Substitutions in an antibody Fv against a Flavobacteriales nuclear pore complex subunit

The starting design was an antibody Fv, with VH and VL each numbered sequentially, modelled against a Flavobacteriales nuclear pore complex subunit, possibly a single domain of it. All structures and outcomes here were computed and may not reflect real binding.

Target: MQKLFIQGSKITPEISGDPESGQIQIIGRSIPENATGFYKPLLDWINSYKKEPNSKTQLSFHLDYLNSISQKIIYDILEQMVEVNSKSELIVLWKYDEDDEEILDEGKVFKSRFDLDFQLVEVPDN

Starting design: VH: EVQLVQSGAEVKKPGDSLKISCKGSGYSFTKFDTGWVRQKPGKGLEWMGIIYPRYNVIRYSPSSLGQVSISVDKSISTAYLQWSSLKASDTAMYYCARELSDNPYSPVPTVYDYWGQGTLVTVSS VL: QSVLTQPPSVSAAPGQKVTISCSGSNSNPGYIYFSWYQQLPETAPKLLIYENNKRASGIPDRFSGSKSGTSATLGITGLQTGDEADYYCGTIHLYRSKMVFGTGTKVTVL

The Fv sat mostly on target loops. VH D33 and E99 formed salt bridges with target K10, while CDR-H3 ran along target Q7 to I11. CDR-H2 reached target I31, E33, D64, Y65 and D100. In CDR-L3, VL Y95 rested on target I27, VL R96 paired with target D97 and D125, and VL S97 hydrogen-bonded to target R29 and D64.

Step 1. In a word, the prediction for VH Y52V with VH V57L was neutral. In CDR-H2, Y52 had lain against target K10 and V57 against target Y65. The variant could not be placed reliably, so the tie said little about whether either contact was dispensable. The starting design remained the running best.

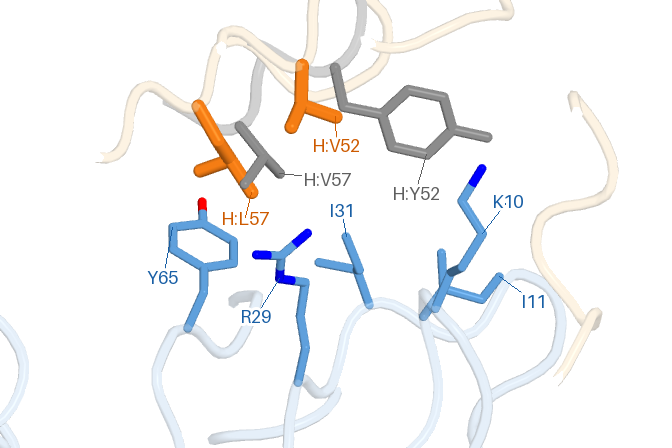
VH Y52V and V57L near target K10, I11, R29, I31 and Y65, with old side chains gray, new ones orange and target residues blue. The close-ups each come from a single predicted structure, whose polar contacts are dashed; the discussion ignores those that don't recur across predictions.

Step 2. With VH N103D and VL R96K, predicted engagement was greatly enhanced. VL K96 kept the salt bridge to target D97, gave up the one to D125, settled against D64 and made a backbone hydrogen bond to R29. VL Y31 gained a hydrogen bond to target E14, and VL Y95 one to the target G8 backbone. VH D103 only grazed target K10, and some VH contacts with K10 and I11 lapsed. The shorter lysine may have seated CDR-L3 better, though neither substitution was tested alone. This became the running best.

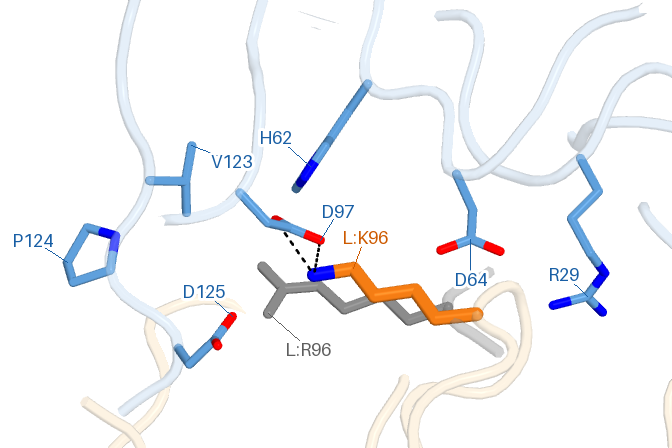
VL R96K near target R29, H62, D64, D97 and D125.

Step 3. The computed consequence of VL Y95L and S97R was much weaker binding. In CDR-L3, Y95 had nestled against target G8, E14 and G28, hydrogen-bonding to G8, E14 and R29, while S97 bonded to target D64. Leucine lacks the ring and hydroxyl, and arginine may have been too bulky for the serine's place. No dependable pose emerged, and both were dropped.

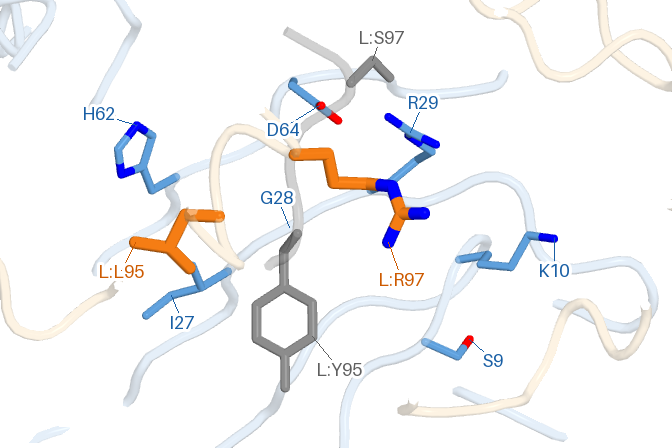
VL Y95L and S97R near target I27, G28, R29 and D64.

Step 4. With VH Y105S and VL S97D, predicted binding came out far weaker than for the running best. VH Y105, in CDR-H3, had covered target I11 and hydrogen-bonded to E33, a reach serine lacks. Aspartate at VL 97 would have put a negative charge beside target D64. Either could have hurt, but the placement was too uncertain to tell. Neither was kept.

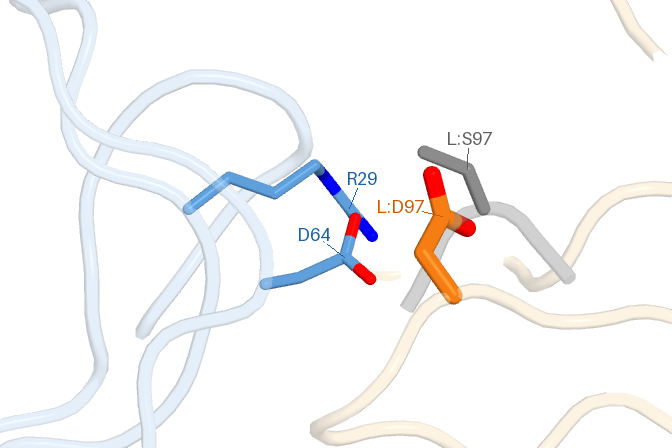
VL S97D, laid onto the earlier design's pose, near target R29 and D64.

Step 5. For VH R59K with VL L94P, the one-word forecast was worse. VH K59 retained the salt bridges to target D64 and D100 and gained a bond to the D64 backbone, but no longer leaned on Y65. VL P94 lost the backbone hydrogen bond that leucine had made to target R29. Arginine's flat end may suit Y65 better, or proline may have distorted CDR-L3. Both were discarded.

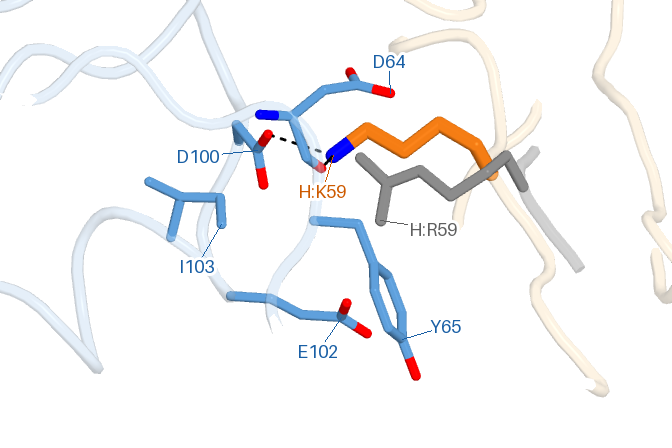
VH R59K near target D64, Y65, D100 and E102.

Step 6. Once the binder took on VL N26T and Y95R, its modelled engagement was severely impaired. VL N26, in CDR-L1, had rested on target N126. Arginine at VL 95 could in principle pair with target E14, but would probably not fill the space beside G8 and G28 as the ring had. The model found no convincing arrangement, and the running best stood.

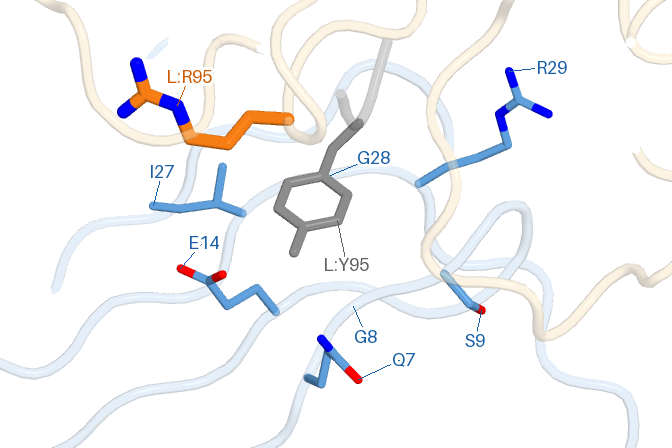
VL Y95R near target G8, S9, E14, G28 and R29.

Step 7. The expected consequence of VL N26M and Y31F was weakened binding. VL M26 still lay on target N126. VL F31, lacking the hydroxyl, lost the hydrogen bond to target E14 and only brushed E14 and I27. This suggested that E14 favored a polar partner, although the methionine may have contributed. A new salt bridge from VH R59 to target E102 did not compensate, and the pair was dropped.

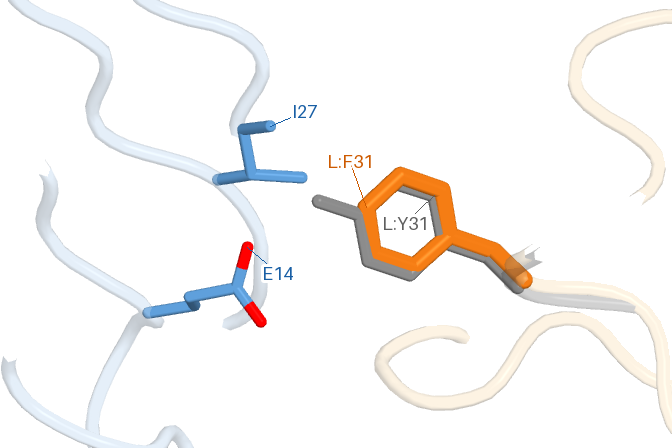
VL Y31F near target E14 and I27.

Step 8. With VH V57R, VH S106G and VL S97N, computed binding fell far below the running best. VH V57 had given target Y65 a compact nonpolar contact, VH S106 had skimmed target S9 and K10, and VL S97 had bonded to target D64. Larger side chains at VH 57 and VL 97 may have crowded the interface, and glycine may have loosened CDR-H3. No reliable pose tested these ideas, and all were rejected.

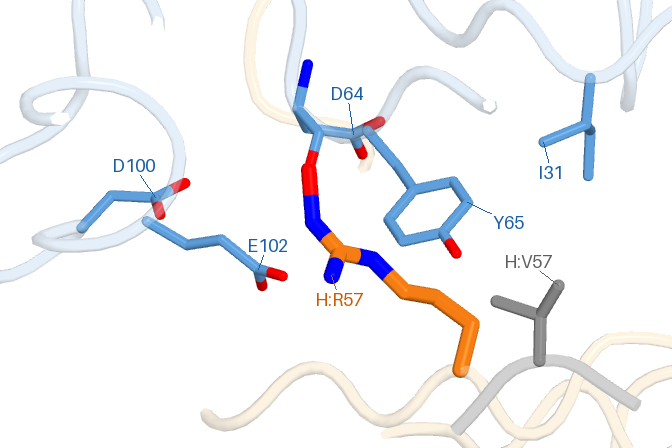
VH V57R near target I31, D64, Y65, D100 and E102.

Step 9. Summed up briefly, VL S27Y, H93L and S97R were predicted to be much worse. VL S27 had only grazed target N126 and VL H93 had no lasting contact, making the serine beside target D64 the likeliest loss. The variant could not be positioned with confidence and was set aside. Arginine, aspartate and asparagine at VL 97 had now all accompanied large declines, though never alone.

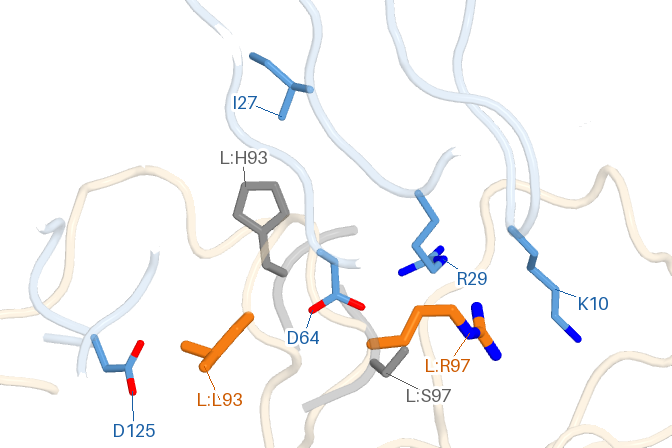
VL H93L and S97R, laid onto the earlier design's pose, near target I27, R29, D64 and D125.

Step 10. When the binder took on VH Y55Q and VL Y31R, its predicted engagement was enhanced. VL R31 replaced the hydrogen bond to target E14 with a salt bridge, fitting the polar preference inferred in step 7. VH Q55 stayed against target I11 and I31, although both it and VH Y105 lost their bonds to E33 in this model. VH V57 reached target I31, and CDR-H3 regained backbone bonds to K10 and I11. The substitutions shared the credit, and this became the running best.

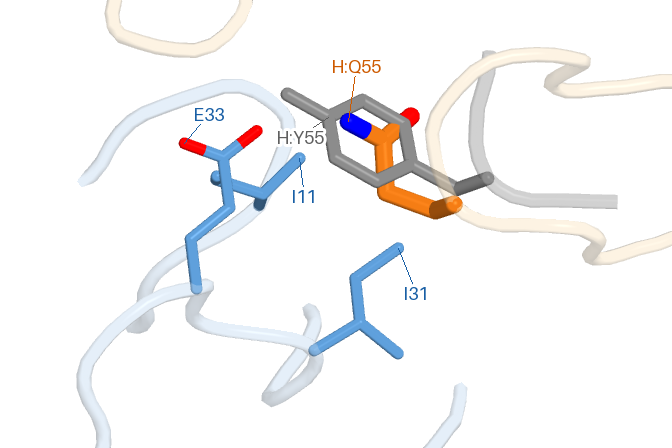
VH Y55Q near target I11, I31 and E33.

Step 11. The modelled consequence of VH P53I, VH L100I and VL A56P was strengthened binding. These positions, in CDR-H2, CDR-H3 and CDR-L2, had no steady contact with the target before or after. VH Y52 newly met target R29, and VL S2 lost a bond to target N126. The contacts did not explain the gain, which may have come from loop shape. All were carried into the new running best.

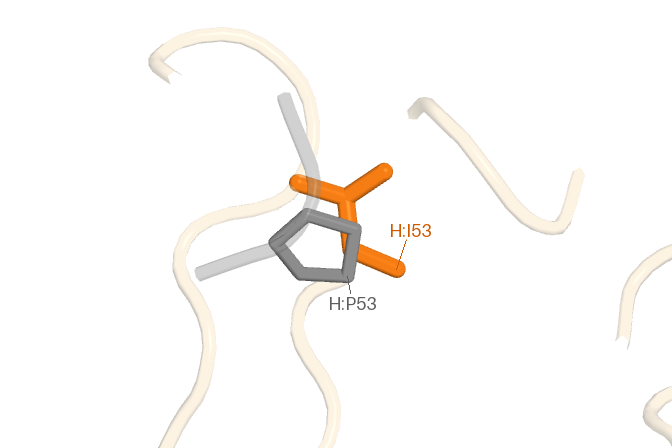
VH P53I, with no target residue close enough to be drawn.

Step 12. With VH Y52W and R59S, predicted binding came out weaker than for the running best. VH W52 stayed on target R29 and I31 but left K10. VH S59, short and uncharged, gave up the salt bridge and backbone bond to target D64 and the contact with Y65. VL Y95 also lost its bond to target E14. As in step 5, losing the arginine was a plausible cause, and neither substitution was kept.

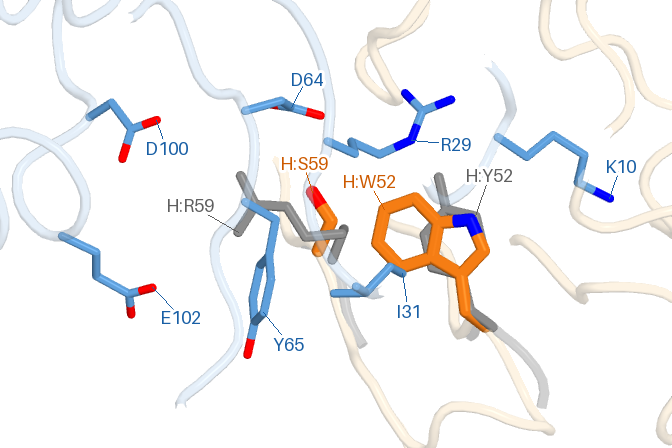
VH Y52W and R59S near target K10, R29, I31, D64 and Y65.

Step 13. In a word, VH P107R with P109T was computed to be worse. In CDR-H3, R107 still lay on target Q7, and T109 newly met target K10. However, VH P104 lost its backbone bond to target S9, VH Y52 left target R29, and VH P62 left target D99. The prolines may have held the loop in a useful shape. Both were retained.

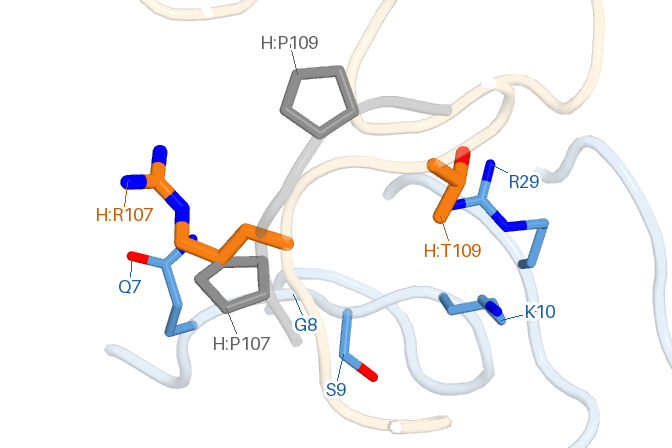
VH P107R and P109T near target Q7, G8, S9, K10 and R29.

Step 14. With VH P104Y and VL H93L, the binder's expected engagement was impaired. VH Y104 kept the backbone bonds to target S9 and K10 and added packing on K10, but lost the backbone bond to I11. VL L93 could only lean on target N126, where histidine had by then formed a hydrogen bond. VH Q55 also lost a bond to target E33 that it had acquired since step 10. The added packing apparently did not repay these losses, and both substitutions were dropped.

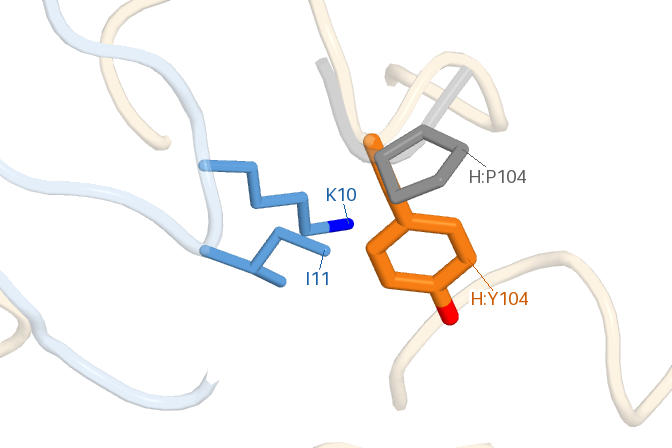
VH P104Y near target K10 and I11.

The best design overall came from step 11 and carried VH P53I, Y55Q, L100I and N103D with VL Y31R, A56P and R96K. It was predicted to bind far better than the start, with a confidently modelled interface.

Final design: VH: EVQLVQSGAEVKKPGDSLKISCKGSGYSFTKFDTGWVRQKPGKGLEWMGIIYIRQNVIRYSPSSLGQVSISVDKSISTAYLQWSSLKASDTAMYYCAREISDDPYSPVPTVYDYWGQGTLVTVSS VL: QSVLTQPPSVSAAPGQKVTISCSGSNSNPGRIYFSWYQQLPETAPKLLIYENNKRPSGIPDRFSGSKSGTSATLGITGLQTGDEADYYCGTIHLYKSKMVFGTGTKVTVL

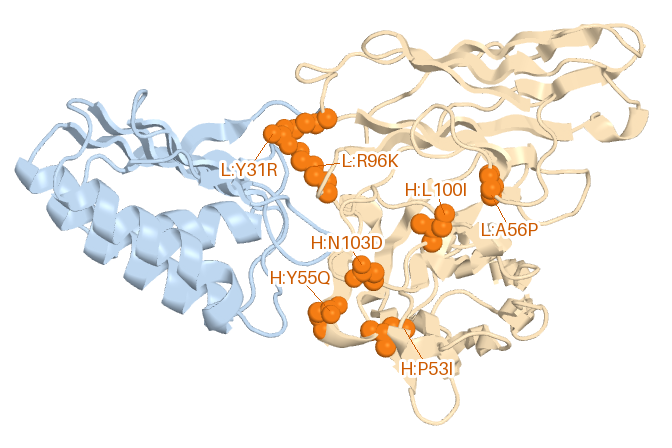
The whole final complex, with the target pale blue, the binder pale orange and side chains that differ from the start as orange spheres.

The predictions favored a binder that held the target's Q7 to I11 loop with backbone hydrogen bonds from a proline-rich CDR-H3, while acidic VH D33 and E99 met target K10. Target acids were matched by basic side chains: VH R54 for E33, VH R59 for D64, VL R31 for E14, VL K96 for D97 and VL K98 for D125. VH Y52, Q55 and V57 covered target I31. In CDR-L3, the predictions favored tyrosine at VL 95, between target G8, E14 and G28, and a small hydroxyl at VL 97 beside target D64. Since substitutions always came in groups, these preferences remained inferences. The clearest thing to avoid was replacing VL Y95 or S97, followed by giving up VH R59, removing CDR-H3 prolines, placing proline at VL 94 or leaving VL 31 nonpolar beside target E14.